The binder covers a stretch of strands and loops, with a little helix at its edges, on a phage tail terminator family protein from Anaerococcus. It is a 69-residue minibinder that meets this surface with two helices.

Target sequence: MITTLDIQNYIADKIHKNFKEKVVERDAKEAYPESCFFIYIDKQEMHSMNISQNKKIYPILIHFKNPSNVTVQETSEKLMRIFDFSHKIKDTWVVVSNFECEIYEEDLMLAFDISFYVGKNRVREEREIMKKLRLKKEE

Starting binder: NKEKEEMIEFLDDLFYFVEDFFDKVLDDYDKKNKDSKDKEEVERIITKIAKAGMSIMDLINKIIKELEN

The predicted pose of the binder on its target:
């Protein structure tokens, strides 16, 4: 099952491949570059969809501080092309939804949800055992 | 109600079938198009497929919940 760290590393790698600006850790004691990225994954949600399945949701916030690009529109469109599609993170296909890119003063704030299903394996295994027992009874 | 329980089991099997099906389709499409010159089109198609799979799984679970009530 993918973790918050897996998601953060994936996002940081995408930023590294597409931008010269660096991703800065929130708790770093070093001086920050004038232009940089911050990634916030401060919560996760798990919704029981039924007895057998959970849906996991990670709200993501990316803060692009002082972008060096000439136009904010071109920068926001580049961010959209990088992040507003489905990704395979580690071993899991995820769906992106609720994508928003907003301008605040001179910064860009990119927000979206990552979601995927996680099975309740114990319930599924019990059900397969019950199916086998039913077939034996009919024999 | 026995008929209601049988329908829930069918929908649960369908959920797992849909999940496995879309995972397989996405992996196969991604692998076959790894070196595509039009990466944006590949990503767009993957997204359509993944969103369709999620929507179908969401609908199955909605029906299961309604039957459980």
């Amino acid at each position: 099952m993918i973790t918050t760290l897996d998601i953060q590393n994936y996002i940081a790698d995408k930023i590294h491949k597409n931008f010269k600006e660096k991703v800065v850790e929130r708790d770093a004691k070093e001086a920050y570059p004038e232009s940089c990225f911050f990634i916030y994954i401060d919560k996760q949600e798990m919704h029981s969809m039924n007895i057998s399945q959970n849906k996991k949701i990670y709200p993501i916030l990316i803060h692009f501080k002082n972008p060096s690009n000439v136009t904010v529109q071109e920068t926001s469109e580049k961010l959209m092309r990088i992040f507003d599609f489905s990704h395979k993170i580690k071993d899991t296909w995820v769906v992106v939804s609720n994508f928003e890119c907003e301008i605040y003063e001179e910064d860009l704030m990119l927000a979206f949800d990552i979601s995927f299903y996680v099975g309740k394996n114990r319930v599924r295994e019990e059900r397969e055992i019950m199916k086998k027992l039913r077939l034996k009874k009919e024999e | 109600n026995k008929e209601k329980e049988e329908m829930i089991e069918f929908l649960d099997d369908l959920f797992y079938f849909v999940e496995d099906f879309f995972d397989k389709v996405l992996d196969d499409y991604d692998k076959k198009n790894k070196d595509s010159k039009d990466k944006e089109e590949v990503e767009r198609i993957i997204t359509k497929i993944a969103k369709a799979g999620m929507s179908i799984m969401d609908l199955i679970n909605k029906i299961i919940k309604e039957l459980e009530n």

All structures and binding effects here are computed and await testing by experiment. Each round makes one or two swaps in the reference, the best binder so far, and only swaps that improve on it carry forward. Residues belong to the binder unless marked as the target's.

## Round 1: Leu26

Does methionine in place of Leu26 make a stronger binder than the starting design? No, the two are predicted to be equivalent. Both hydrophobic side chains rest against target Trp93, and the loss of Asp12's packing against target Arg127 has no evident cost.

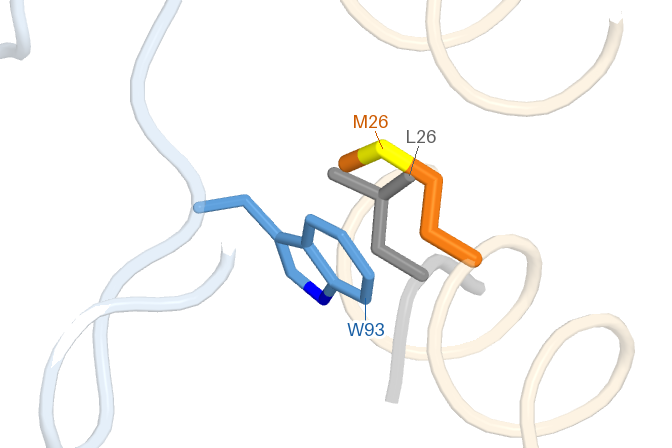
Methionine in place of Leu26 beside target Trp93, with the old side chain gray, the new one orange and the target blue. In every panel, a dashed line is a polar contact in that particular model; some don't hold up in repeat predictions, and the text doesn't count them.

## Round 2: Ile64

What does serine in place of Ile64 do to affinity? It leaves predicted affinity about the same. Isoleucine lies against target Asn50 while serine only grazes it, suggesting that this contact contributes little.

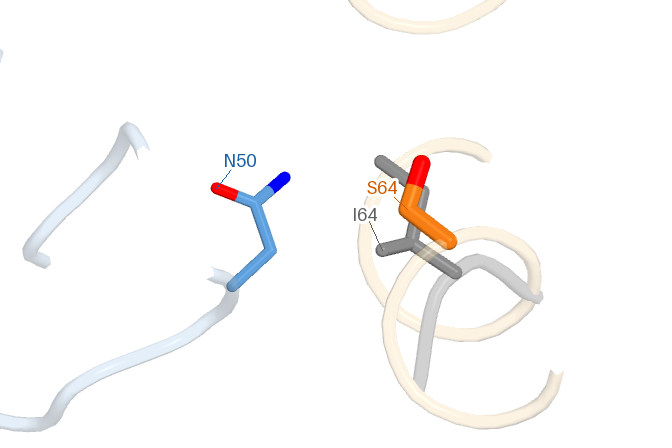
Serine in place of Ile64, with target Asn50.

## Round 3: Glu43

Is binding tighter or looser with lysine in place of Glu43? Tighter, by prediction, and this variant becomes the reference. Both residues lean on target Phe85, so packing does not explain the gain. A positive charge may be a better neighbour for target Arg81.

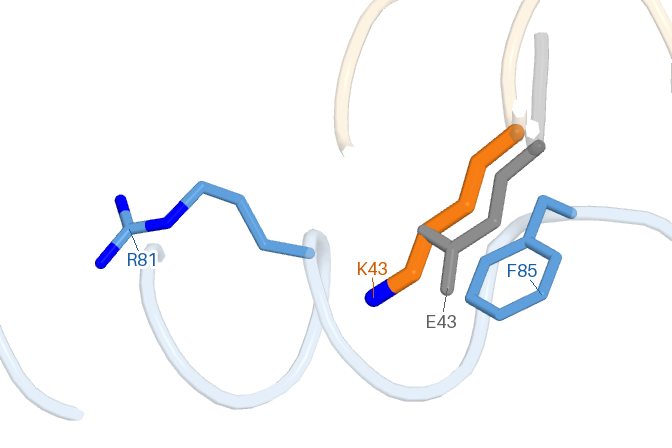
Lysine in place of Glu43, with target Arg81 and Phe85.

## Round 4: Glu19 and Ala50

Do isoleucine in place of Glu19 and glycine in place of Ala50 make a stronger binder? No, it is predicted to be far weaker. Neither position makes much target contact before or after, but Lys51 loses its packing on target Val95. Glycine may destabilize the second helix, though the swaps cannot be judged separately.

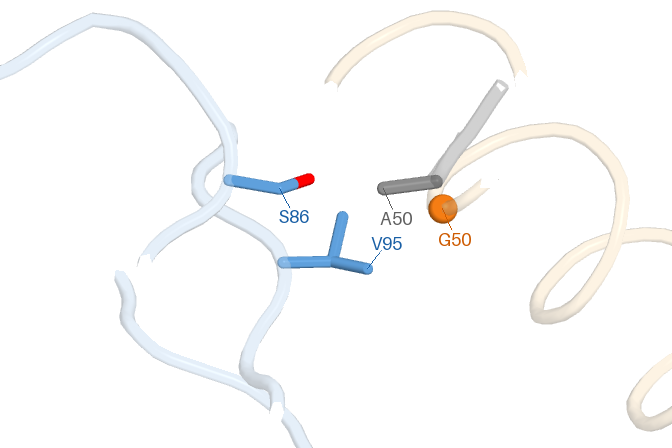
Glycine in place of Ala50, with target Ser86 and Val95.

## Round 5: Met54

How does leucine in place of Met54 affect affinity? It reduces computed affinity. Leucine keeps methionine's contacts with target Lys55, Val95 and Tyr117 but misses target Ser115. The longer, unbranched methionine probably fits across these strands better.

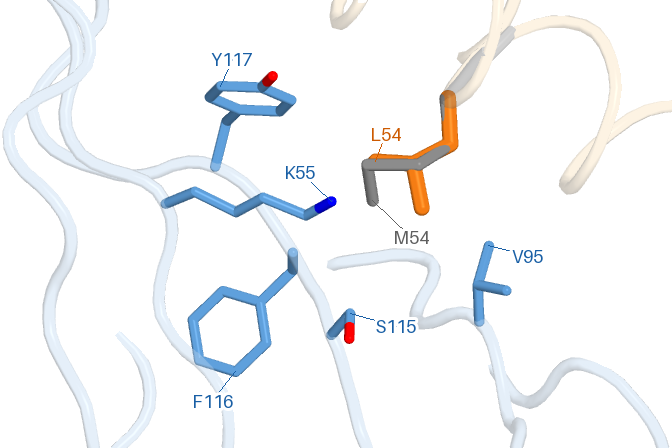
Leucine in place of Met54, with target Lys55, Val95, Ser115, Phe116 and Tyr117.

## Round 6: Leu26

Relative to the reference, does serine in place of Leu26 tighten or loosen binding? It loosens it in the model. Serine still meets target Trp93, but since methionine is tolerated here, the ring seems to prefer a larger, hydrophobic partner.

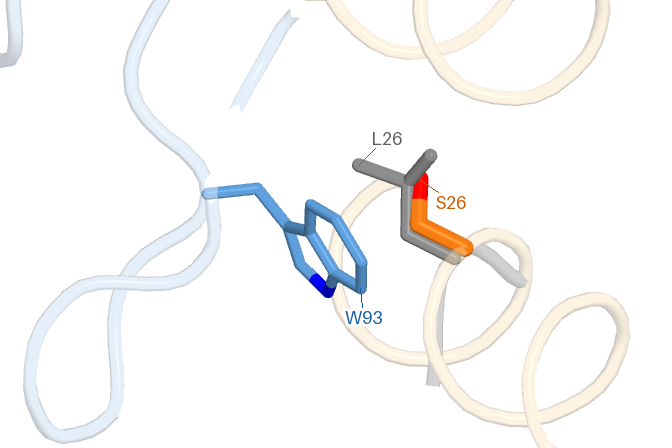
Serine in place of Leu26, with target Trp93.

## Round 7: Asn61

Is the binder stronger with serine in place of Asn61? Yes, it is predicted to be stronger, and the swap is kept. Asparagine touches target Met49 and hydrogen-bonds to target Asn50 and Tyr117. Serine gives up the methionine, bonds to that asparagine through its own backbone, and both bonds to and rests on the tyrosine.

Further along, Lys65 and Glu68 now reach target Asn50, and Glu68 hydrogen-bonds to the backbone of target Ile51. The smaller side chain may let the helix end settle closer.

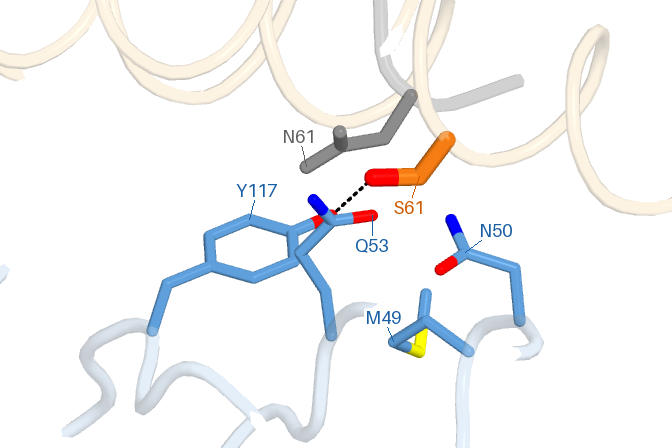
Serine in place of Asn61, with target Met49, Asn50, Gln53 and Tyr117.

## Round 8: Asp23 and Glu40

What does glutamine in place of both Asp23 and Glu40 do to affinity? It raises predicted affinity, and both swaps join the reference. Where Asp23 only brushes target Trp93, Gln23 lies against target Thr92 and Trp93 and hydrogen-bonds to the latter's backbone. Gln40 keeps glutamate's contact with target Arg81 and adds target Phe85. Either swap, or both, could account for the gain.

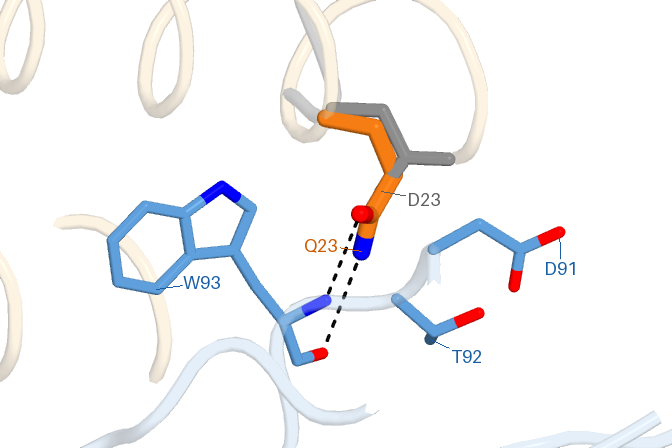
Glutamine in place of Asp23, with target Asp91, Thr92 and Trp93 and the old binder laid onto the new pose.

## Round 9: Ala50 and Lys51

Is binding tighter or looser with leucine in place of Ala50 and valine in place of Lys51? Far looser, as modelled. Unlike alanine, leucine presses on target Trp93, Val94 and Val95, but valine loses lysine's hold on target Val95. Thr47 parts from target Phe85, and Ser61 trades its hydrogen bond to target Tyr117 for one to target Asn50. Added bulk may displace the helix, though losing the lysine could also matter.

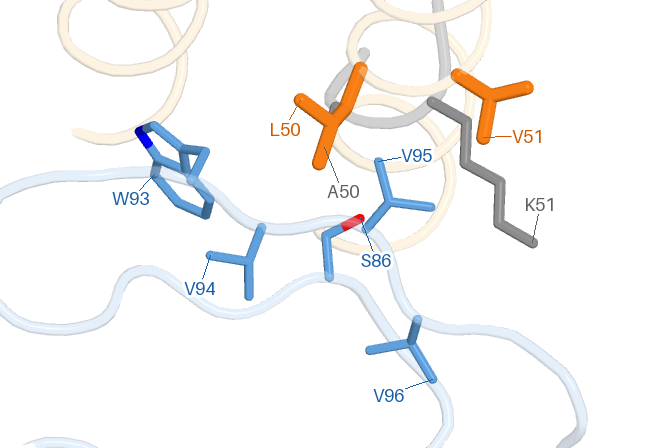
Leucine in place of Ala50 and valine in place of Lys51, with target Ser86 and Trp93 through Val96.

## Round 10: Gln23

Does asparagine in place of Gln23 make a stronger binder? No, the prediction is about equal. The shorter amide loses target Thr92 and the backbone hydrogen bond, and scarcely reaches target Trp93. Those contacts therefore seem dispensable.

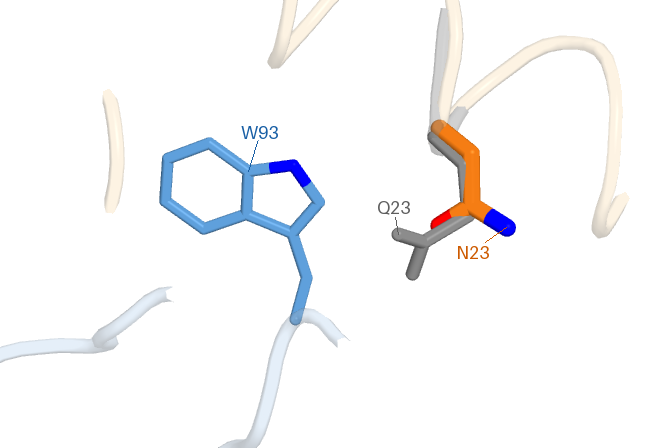
Asparagine in place of Gln23, with target Trp93 and the old binder overlaid on the new pose.

## Round 11: Asp12

What happens to affinity with glutamate in place of Asp12? It is expected to hold steady. Glutamate keeps the hydrogen bond to target Ser52, drops the one to target Gln53, and moves the salt bridge from target Arg122 to target Arg127. These loops apparently accommodate either acid.

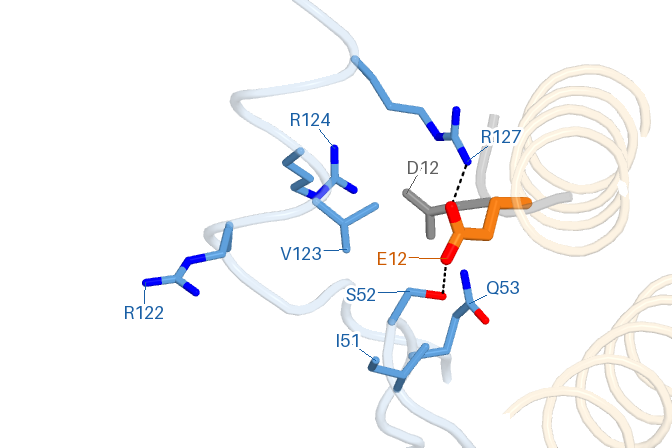
Glutamate in place of Asp12, with target Ser52, Gln53, Arg122, Arg124 and Arg127.

## Round 12: Asp27 and Met57

Does tryptophan in place of both Asp27 and Met57 tighten or loosen binding? It greatly loosens predicted binding. Position 27 loses its salt bridge to target Lys88 and hydrogen bond to target Trp93, while position 57 stays against target Tyr117. Met54 gains contact with target Lys55, and Lys51 leaves target Val95. Lost polar bonds or crowding by either ring could be responsible.

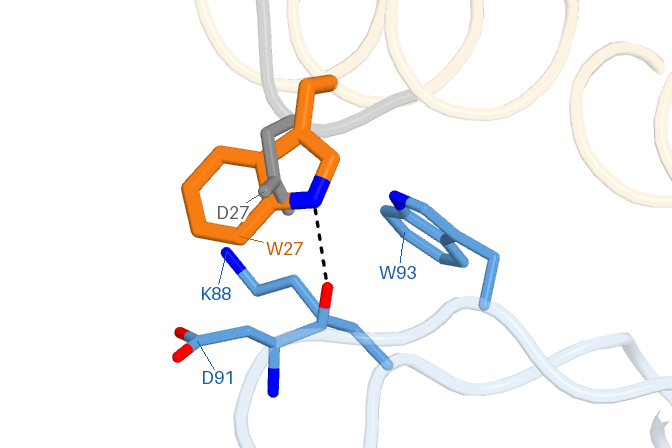
Tryptophan in place of Asp27, with target Lys88, Asp91 and Trp93.

## Round 13: Asp27 and Ala50

Is the binder stronger with leucine in place of Asp27 and methionine in place of Ala50? No, it is computed to be much weaker. Leucine cannot form aspartate's polar bonds to target Lys88 and Trp93. Methionine adds packing on target Ser86, Trp93 and Val95, yet Lys51 loses target Val95 and Ser61 its hydrogen bond to target Tyr117. Either swap may be costly.

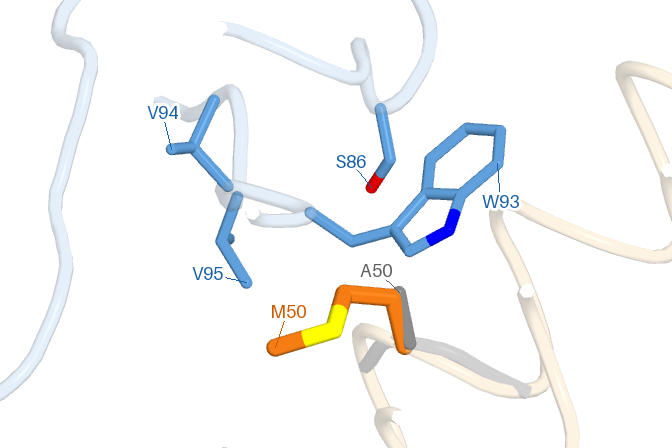
Methionine in place of Ala50, with target Ser86, Trp93, Val94 and Val95.

## Round 14: Glu6 and Arg44

What does lysine in place of both Glu6 and Arg44 do to affinity? It leaves modelled affinity essentially alone. Position 6 has no lasting target contact either way, and Lys44 rests on target Phe85 as arginine does.

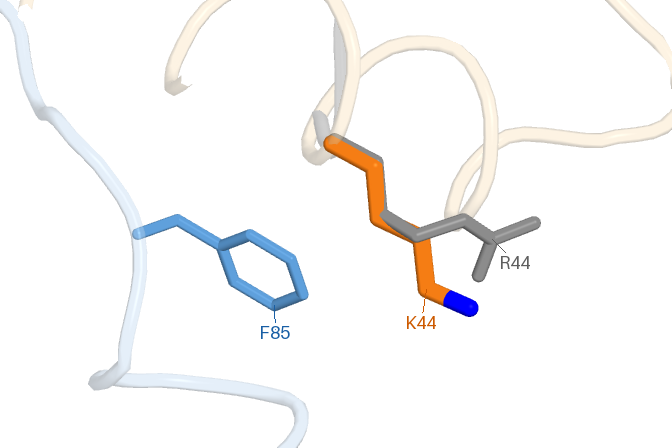
Lysine in place of Arg44, with target Phe85.

## Round 15: Phe15

Is binding tighter or looser with tyrosine in place of Phe15? Much looser, by prediction. Both rings sit against target Gln53 and Tyr117, and Met54 even gains target Lys55 and Phe116, so the contacts do not explain it. The added hydroxyl may be costly to bury.

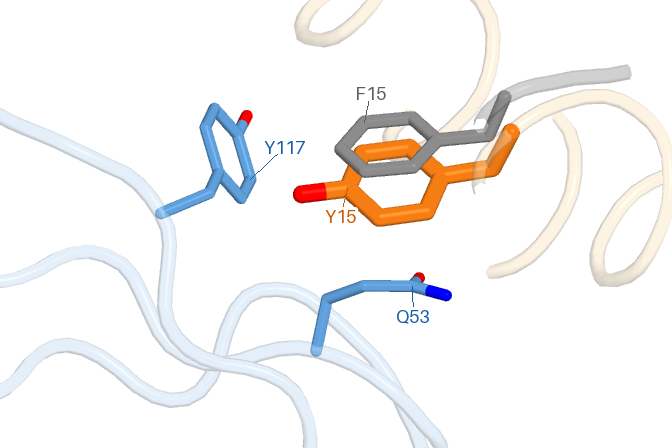
Tyrosine in place of Phe15, with target Gln53 and Tyr117.

## Round 16: Asp27

Does asparagine in place of Asp27 make a stronger binder than the reference? No, they are modelled as equivalent. The salt bridge to target Lys88 becomes a hydrogen bond, and the bond to target Trp93 remains. Hydrogen bonding seems to matter more here than charge.

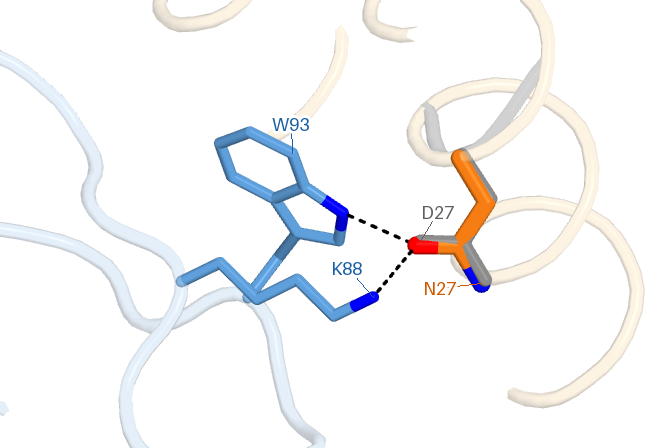
Asparagine in place of Asp27, with target Lys88 and Trp93 and the old binder laid onto the new pose.

## Round 17: Gln23 and Lys43

How do histidine in place of Gln23 and glutamate in place of Lys43 affect affinity? They reduce predicted affinity. Histidine shifts the hydrogen bond from the backbone of target Trp93 to that of target Asp91. Glutamate lacks the bond that Lys43 now makes to the backbone of target Arg81, and Gln40 loses target Arg81 and Phe85. Undoing round 3 plausibly contributes, though histidine may too.

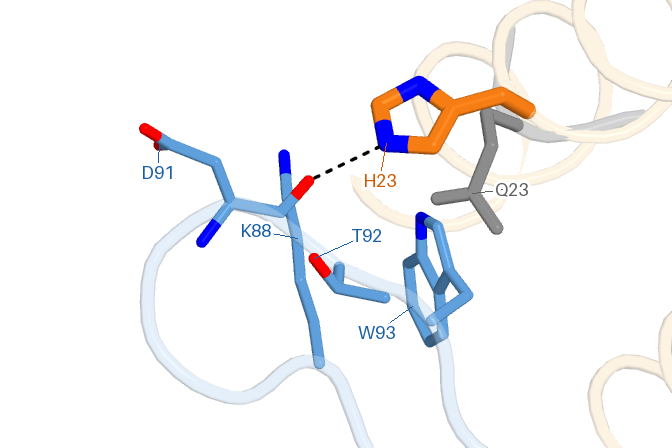
Histidine in place of Gln23, with target Lys88, Asp91, Thr92 and Trp93.

## Round 18: Ile8

Does methionine in place of Ile8 tighten or loosen binding? Neither; computed affinity roughly matches the reference. Both residues only skim target Ile51, and methionine also grazes target Arg127. Asp13 comes near the like-charged target Glu128 without apparent penalty.

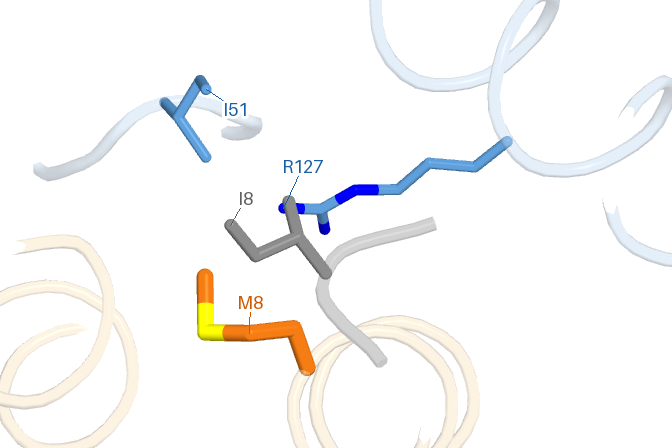
Methionine in place of Ile8, with target Ile51 and Arg127.

## Round 19: Asp58

Is the binder stronger with leucine in place of Asp58? No, it is predicted to be far weaker. The salt bridge to target Lys55 and hydrogen bond to target Tyr117 vanish, and Ser61 also loses that tyrosine. A new salt bridge from Glu9 to target Arg134 apparently cannot make up for this polar network.

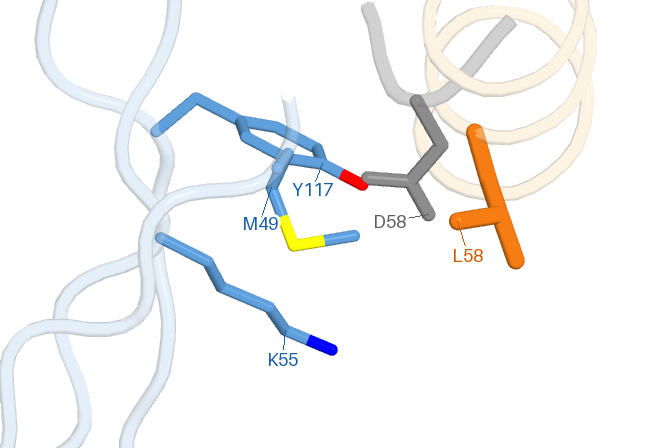
Leucine in place of Asp58, with target Met49, Lys55 and Tyr117.

## What does this target want from a binder?

The best design comes from round 8 and carries Gln23, Gln40, Lys43 and Ser61. It is predicted to bind far better than the start.

Final binder: NKEKEEMIEFLDDLFYFVEDFFQKVLDDYDKKNKDSKDKQEVKRIITKIAKAGMSIMDLISKIIKELEN

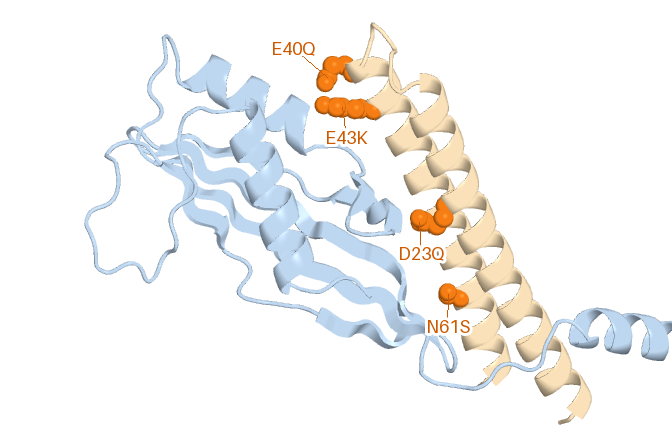
The final complex, with the target pale blue, the binder pale orange and side chains that differ from the start as orange spheres.

Around target Tyr117, the predictions favor phenylalanine at binder position 15, flexible methionine at 54, aspartate at 58 to pair with target Lys55, and a small hydrogen-bonding serine at 61. Beside target Trp93, they favor a sizeable hydrophobic residue at 26 and aspartate or asparagine at 27. Near target Arg81 and Phe85, they prefer lysine to glutamate at 43. The glutamines at 23 and 40 are supported as a pair, with asparagine serving about as well at 23.

The predictions argue against tyrosine at 15, serine at 26, and leucine at 54 or 58. Keeping Ala50 and avoiding hydrophobic bulk at 27 also look prudent, although that evidence comes only from paired swaps.